The target is a core-binding (CB) domain-containing protein from Actinomycetes.

Target sequence: MTYLATILQSFFTDYVHTQRSLSANTIASYRDTWRIFIKHLTTLNRVCADELRLDHLDRATVTGFLAYLRDVRANTAATRNHRLTAIRSLLAYALPDHPEYAETIRQILSIRPSKTATPTLAYLSEEGTDAGLGDI

Starting nanobody, numbered sequentially rather than by an antibody scheme: QVQLVESGGGLVQAGGTLKLSCAASGSISRFVLVAWYRQAPGKQRELVASIDYLDDTNYADSVKGRFTISKDNAENTLYLRMNSLKPEDTAVYYCKATLILGDVKYDYWGQGTQVTVSS

Structure prediction before any mutation:
Amino acid sequence: MTYLATILQSFFTDYVHTQRSLSANTIASYRDTWRIFIKHLTTLNRVCADELRLDHLDRATVTGFLAYLRDVRANTAATRNHRLTAIRSLLAYALPDHPEYAETIRQILSIRPSKTATPTLAYLSEEGTDAGLGDI
Amino acid sequence: QVQLVESGGGLVQAGGTLKLSCAASGSISRFVLVAWYRQAPGKQRELVASIDYLDDTNYADSVKGRFTISKDNAENTLYLRMNSLKPEDTAVYYCKATLILGDVKYDYWGQGTQVTVSS
Repeated sequence: MTYLATILQSFFTDYVHTQRSLSANTIASYRDTWRIFIKHLTTLNRVCADELRLDHLDRATVTGFLAYLRDVRANTAATRNHRLTAIRSLLAYALPDHPEYAETIRQILSIRPSKTATPTLAYLSEEGTDAGLGDI
Repeated sequence: QVQLVESGGGLVQAGGTLKLSCAASGSISRFVLVAWYRQAPGKQRELVASIDYLDDTNYADSVKGRFTISKDNAENTLYLRMNSLKPEDTAVYYCKATLILGDVKYDYWGQGTQVTVSS
């Protein structure tokens, strides 16, 4: 039986630094997201953080967290997508070593990011081939 | 299902202190957000302070440094300590609690308690 804390420790002490070369700001953002998400999980499941396991996660738990971010924290779609990416990154990292959770992880990984506000540049809507001109 | 009952309002002189309480009645295990709102006569209801289940707080600019929101998880009670009260703080104060179940948000409101600050 593998606890979520063990996976988190491995992810943050090894994977993000050595295998993905993520920036310090991205790593800090992932840590902050997981800190908040752990509180969400412990609240829902009435367990201590060190007793959390991957089977405490499911699609509904993650979508409920995203709803909290939207409706209580008033996070932008961009911020919510960044926090979803932090959750997805750890689960993708964990999947090869935890095939017993593959279906649950797959369902969580299928959650679509929210659409973000895009600057209104007529160039994108008119041509498609001018997408680079609209990225400013 | 959830009832919120505010108490602790009343008449106080300017510069005084009050502590409002909001007790939930009914079967609620958790709130993701609890908040105090106020509404003065002829004005829109406005947020005063909020605290979520992660202890993230937010205060209106007009009350920062004077008011303190807190909660007691064991008693399922929300508090608002109001120091250095001004006549402009005169309003009906409402308790609000928010639940999120799955992806659905539920808001519950109390009936309000009057706070009157005399000059």

All structures and binding outcomes described here were predicted by computation, and none was measured in an assay.

The first mutant carried Y53→T + L54→G in the binder's CDR2. Y53 had hydrogen-bonded to target H40 and packed against H40 and Y68, while L54 lay against target K39 and Y68. So altered, the binder was predicted to bind less readily, and it could not be placed reliably on the target. Shrinking both side chains probably removed too much packing surface.

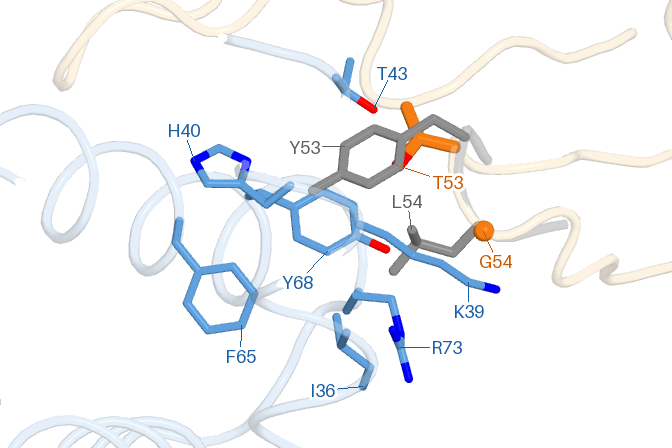
Y53→T + L54→G overlaid on the earlier pose near target K39, H40 and Y68, with old side chains in gray, new ones in orange and target residues in blue. Throughout, dashed lines are the polar contacts of just the one model drawn; the discussion ignores those that don't recur across predictions.

L54→G was then made alone in the starting design, removing the leucine that rested on target K39 and Y68. This variant showed poorer predicted binding and had no well-defined pose. Glycine offers nothing to pack against a lysine's hydrocarbon stem or a tyrosine ring, and it loosens the backbone; either effect could account for the loss.

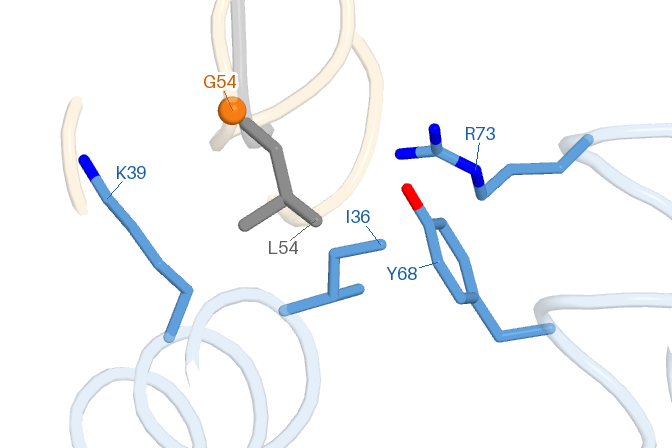
L54→G beside target I36, K39, Y68 and R73.

In CDR1, L33→I replaced a leucine that packed against target V72. Introduced into the binder, it compromised the computed affinity and left the binding position uncertain. The two residues have the same size and similar hydrophobicity, so shape probably mattered: isoleucine branches closer to the backbone.

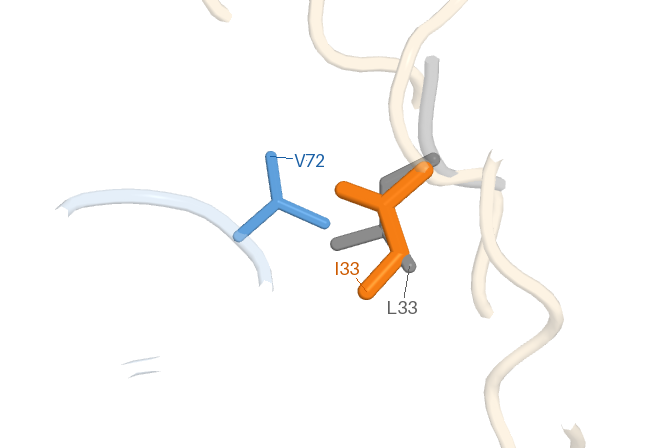
L33→I overlaid on the earlier pose, next to target V72.

The pair L33→D + Y53→H altered both the contact with target V72 and the tyrosine that met target H40 and Y68. The predicted outcome was a decline in binding, with no dependable pose. A carboxylate is a poor partner for valine, which made D33 a plausible cause, although this mutant could not separate the replacements.

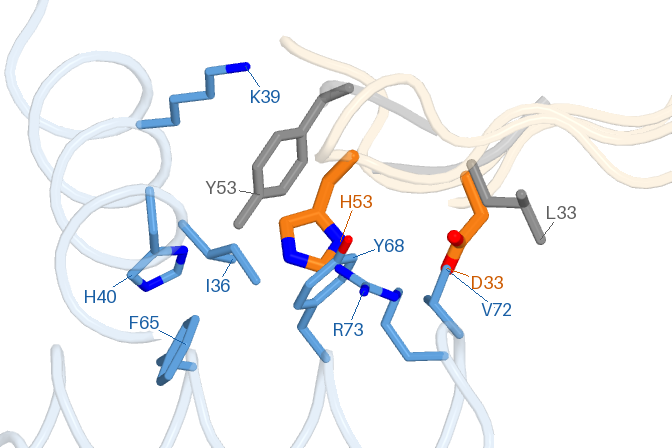
L33→D + Y53→H overlaid on the earlier pose, with target H40, Y68 and V72.

Y53→H + T98→I combined a replacement of the tyrosine facing target H40 and Y68 with one in CDR3, where T98 had made no lasting contact. For binding, the combination was predicted to be beneficial. H53 kept the hydrogen bond to H40 and the packing on H40 and Y68, and also touched target T43, while I98 packed against target V72. Elsewhere, binder S27 gained a hydrogen bond to target R46, and binder V32 and I100 gained packing on target Y68 and G64, respectively.

Histidine evidently preserved the role of a polar ring, and isoleucine supplied a nonpolar partner for valine, but neither could be credited alone. Both were carried forward in what became the best design so far.

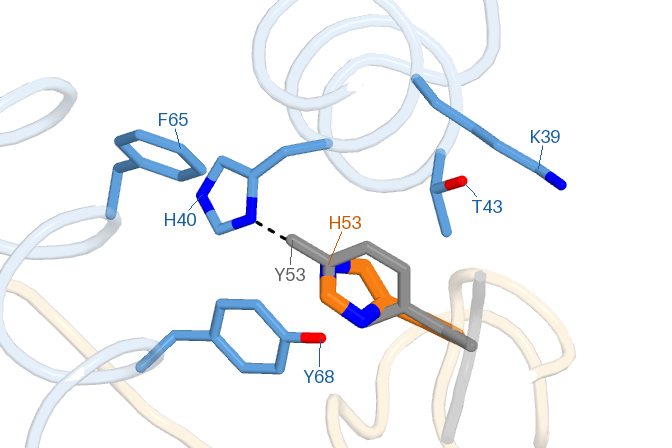
Y53→H among target K39, H40, T43 and Y68.

L33→I was revisited in this background, where the leucine still lay against target V72. With this replacement, the binder was predicted to bind far less readily and had no settled pose. The repeated result strengthened the inference that hydrophobicity alone was not enough at position 33.

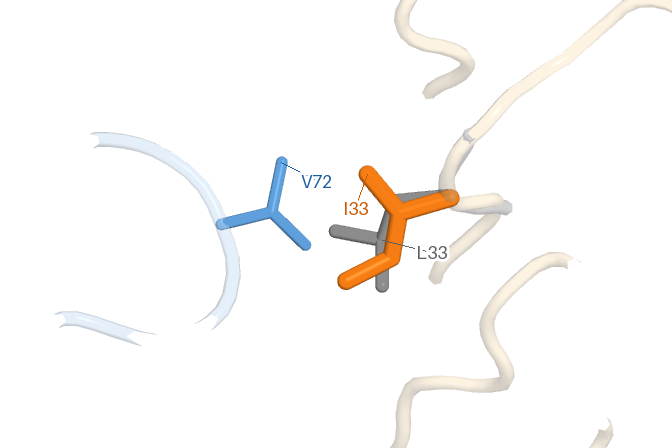
L33→I and target V72, with the mutant superimposed on the earlier pose.

H53→V + L54→D changed the histidine bonded to target H40 and the leucine that packed on target K39 and Y68, with its backbone hydrogen-bonded to K39. The variant showed much poorer predicted binding, and no reliable complex emerged. Valine has neither a ring nor a hydrogen-bonding side chain, and aspartate may have been costly to bury despite the nearby lysine. Their separate effects remained unknown.

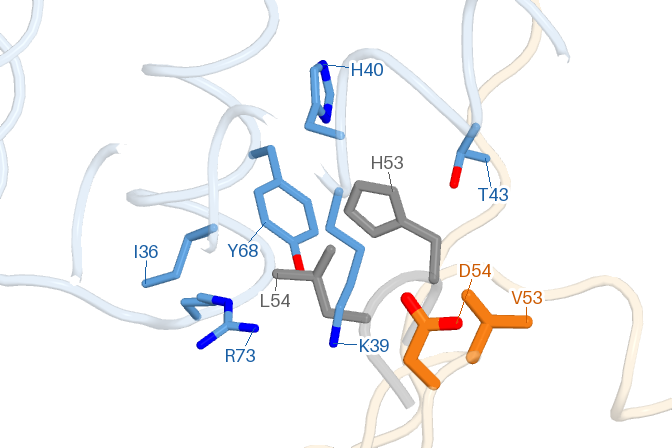
H53→V + L54→D near target K39, H40, T43 and Y68.

The next mutant was S29→R + D52→G. In CDR1, S29 had only grazed target T43 and R46; in CDR2, D52 had formed a hydrogen bond to target Y68 and a salt bridge with target R73. Introduced together, the replacements severely compromised the computed affinity and left the pose unresolved. Losing the carboxylate, bringing a positive charge toward R46, or both could have been responsible.

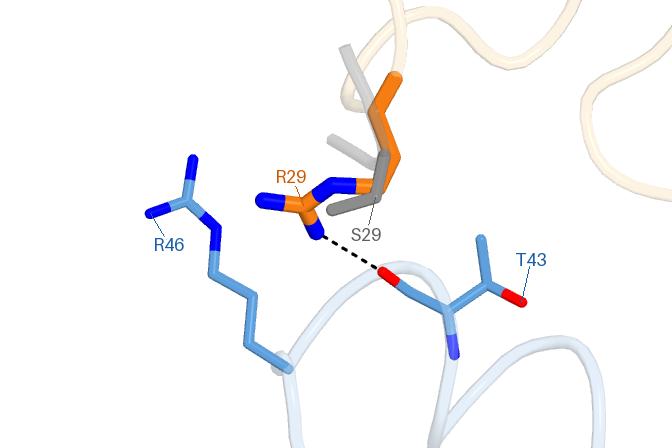
S29→R beside target T43 and R46.

L33→W + L54→M exchanged the leucine on target V72 and the one on target K39 and Y68. The modelled result was a decline in binding. W33 still packed against V72, and M54 lay against target I36 and K39, but position 54 lost its contact with Y68 and its backbone hydrogen bond. Larger or longer nonpolar side chains could apparently be accommodated without reproducing the fit of the leucines.

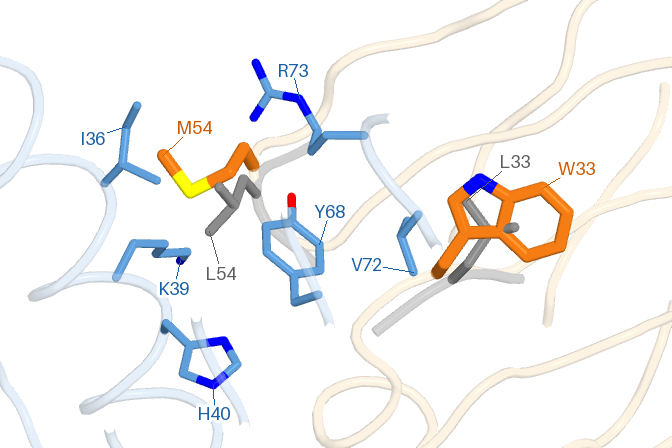
L33→W + L54→M with target I36, K39, Y68 and V72.

In CDR3, G102→S + D103→T replaced a glycine whose backbone hydrogen-bonded to that of target G64, and an aspartate that brushed target T63, A67 and R70. For binding, the pair was predicted to be strongly detrimental, and its placement was uncertain. Glycine permits close approach and unusual backbone angles, so even serine may have disturbed the loop, though a contribution from T103 could not be excluded.

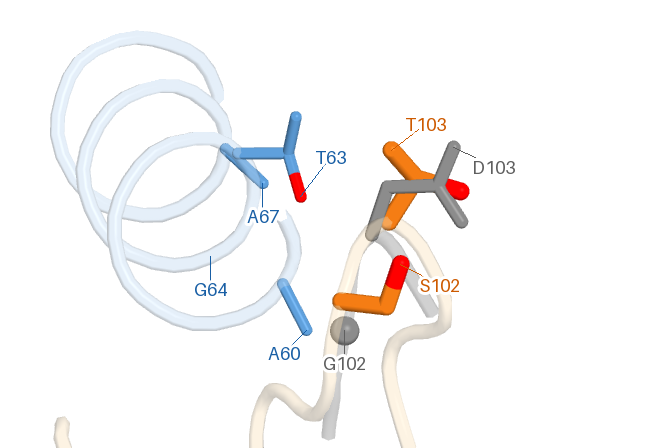
G102→S + D103→T near target A60, T63, G64 and A67.

I100→H + G102→R changed the same glycine, along with the isoleucine lying across target G64, A67 and Y68. Carrying both, the binder was predicted to bind far less readily and lacked a credible pose. The small G64 and A67 leave a flat patch of helix, which probably suited a nonpolar side chain and a closely approaching backbone better than a polar ring and a bulky cation.

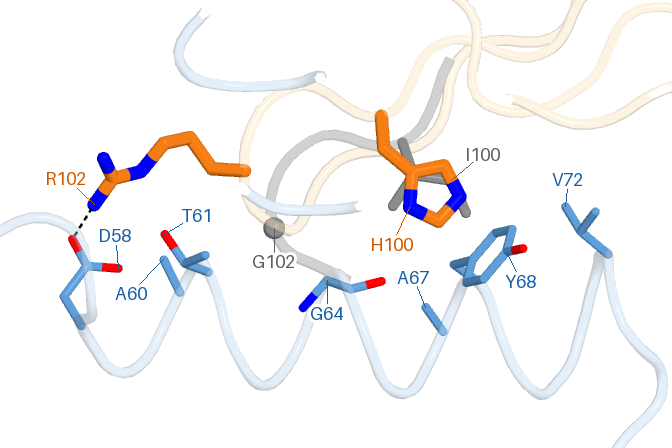
I100→H + G102→R beside target A60, G64, A67 and Y68.

S27→N + L54→F altered the CDR1 serine hydrogen-bonded to target R46 and the leucine on target K39 and Y68. This variant showed poorer predicted binding and adopted a different pose. N27 made no persistent contact, while F54 packed against target L8, F12, R31, R35 and I38. The phenyl ring may have fitted the original site badly, and the hydrophobic contacts it found elsewhere did not make up the difference.

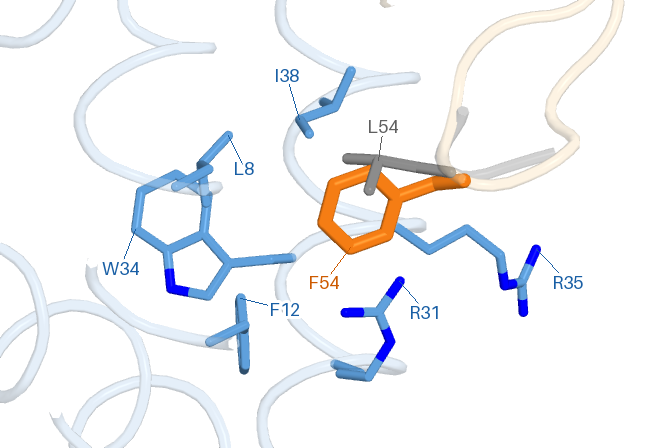
L54→F with target L8, F12, R31, R35 and I38, the earlier binder overlaid on the mutant's pose.

D56→R reversed the charge of a CDR2 residue that formed a salt bridge with target R73. Introduced into the binder, it lowered the predicted affinity. R56 found no steady partner and the pose shifted, costing binder V32 its packing on target Y68, and binder I100 and G102 their contacts with target G64. Exchanging attraction for repulsion near R73 probably unsettled the other loops as well.

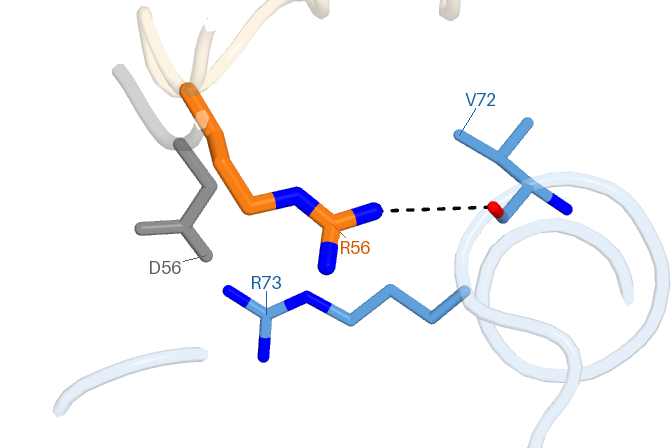
D56→R near target V72 and R73.

A charge-preserving replacement, K105→R, was made in CDR3, where the lysine had packed against target D71. The predicted outcome was an improvement in binding. R105 formed a salt bridge with D71, probably because its longer reach and flat guanidinium group met the carboxylate more easily. It was retained, and this mutant became the best design so far.

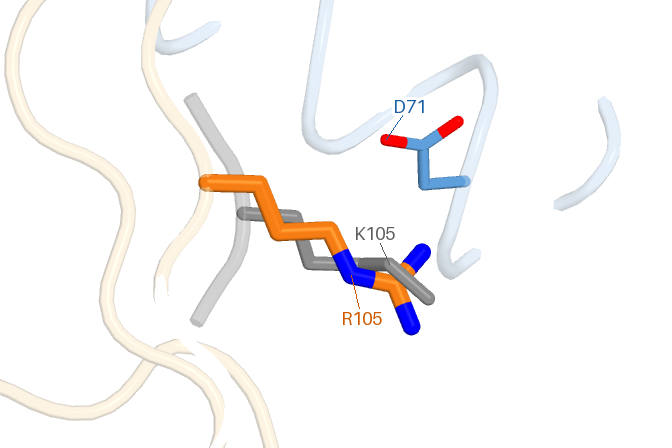
K105→R beside target D71.

S27→L replaced a serine that, in this design, made only glancing contact with R46 in a target loop. For binding, it was predicted to be about neutral. L27 packed against R46, as leucine can along an arginine's hydrocarbon stem, but the added contact brought no clear benefit and the replacement was not adopted at this step.

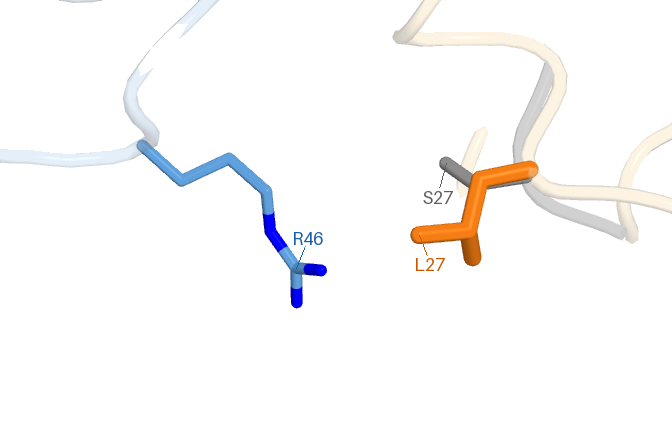
S27→L and target R46, with the earlier binder overlaid on the mutant's pose.

L54→N put an amide in place of the leucine on target K39 and Y68. Thus modified, the binder was predicted to bind about as before. N54 packed on K39 and hydrogen-bonded to Y68, though the backbone bond to K39 was gone. Binder D103 gained packing and a backbone hydrogen bond with target A60. Against this, binder D52 and I100 lost packing on target Y68 and A67, respectively, and binder R30 came near the like charge of target R46.

An uncharged side chain of roughly leucine's shape could apparently trade packing for a hydrogen bond. L54 stayed in the best design so far.

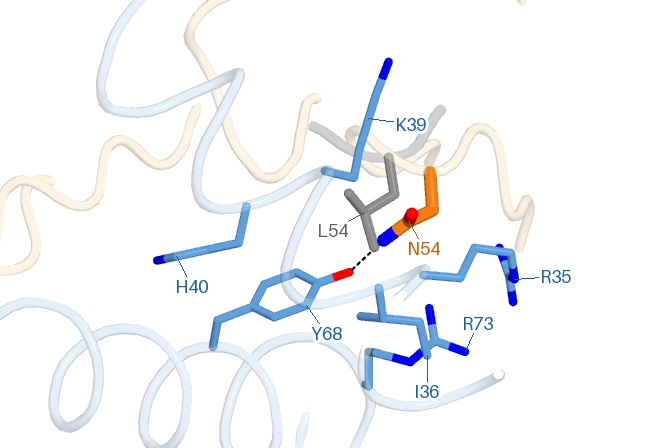
L54→N among target I36, K39, H40 and Y68.

S27→N was made alone, at the serine skirting target R46. The variant showed essentially unchanged predicted binding and was not kept. N27 touched R46 just as lightly, suggesting a tolerant position at the rim and pointing to F54 as the likelier cause of the earlier decline with S27→N + L54→F.

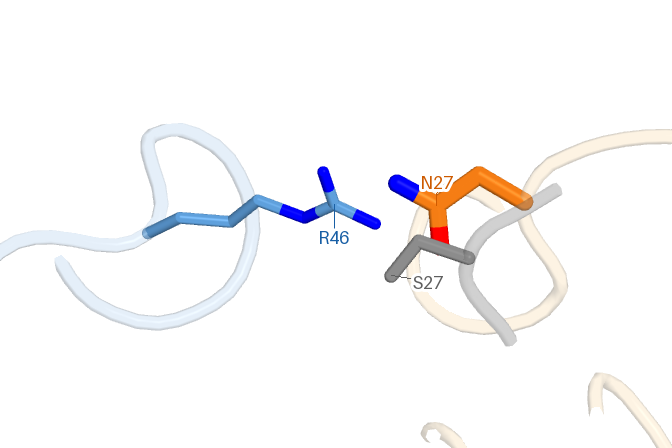
S27→N next to target R46.

S27→L + S29→T replaced the CDR1 serines that lightly touched target R46 and T43, respectively. Introduced together, they improved the computed affinity and were kept. L27 packed against R46, T29 brushed target T43, L44 and R46, and binder N58 gained contact with target L133. Since S27→L alone had been neutral, T29 appeared to matter, by itself or in concert with L27. Its faint contacts did not explain the gain.

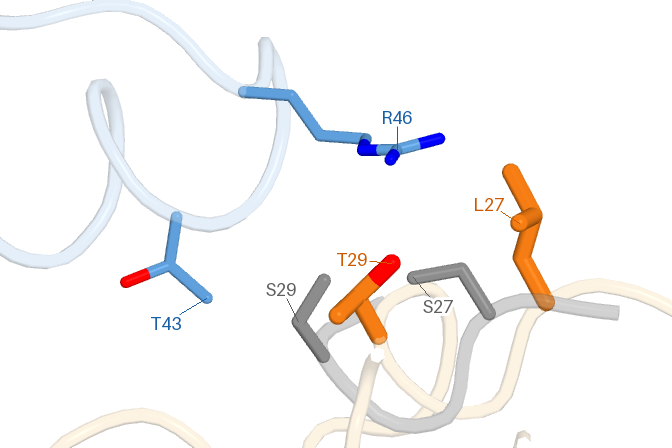
S27→L + S29→T near target T43 and R46.

This mutant was the best design overall. It carried S27→L + S29→T + Y53→H + T98→I + K105→R and was predicted to bind far better than the starting nanobody, through a confidently modelled interface.

Final sequence: QVQLVESGGGLVQAGGTLKLSCAASGLITRFVLVAWYRQAPGKQRELVASIDHLDDTNYADSVKGRFTISKDNAENTLYLRMNSLKPEDTAVYYCKAILILGDVRYDYWGQGTQVTVSS

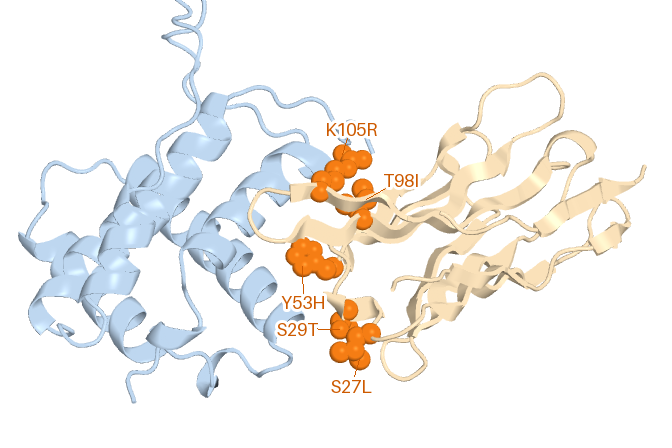
The final complex, with the target in pale blue, the binder in pale orange and the side chains that differ from the start as orange spheres.

In the final model, the binder also engaged the target's C-terminal tail. Binder L47 and N58 packed on L133, and binder L33 and I98 on I136. Binder Y37 hydrogen-bonded to the backbone of I136, and R105 to that of D135, while R105 now packed against target D71. Chain ends are often mobile, so these contacts deserved more caution than those on the helices.

Overall, the predictions favored a binder that closely fitted the helical surface around target H40, Y68 and V72. In CDR2, this meant a hydrogen-bonding ring at position 53 facing H40, leucine or the similarly shaped asparagine at 54 against K39 and Y68, and aspartates at 52 and 56 near Y68 and R73. In CDR1, it meant leucine at 33 against V72, with L27 and T29 together at the more tolerant rim by R46. In CDR3, the favored residues were isoleucine at 98 and 100, glycine at 102 against G64, and arginine at 105 toward D71, although the evidence for positions 52, 53, 98, 100 and 102 came only from paired replacements.

The predictions argued against isoleucine at binder position 33, glycine or a bulky ring at 54, and a positive charge at 56. More tentatively, they disfavored small branched residues at 53, arginine at 29, and any side chain at 102, where the binder's backbone met the target helix.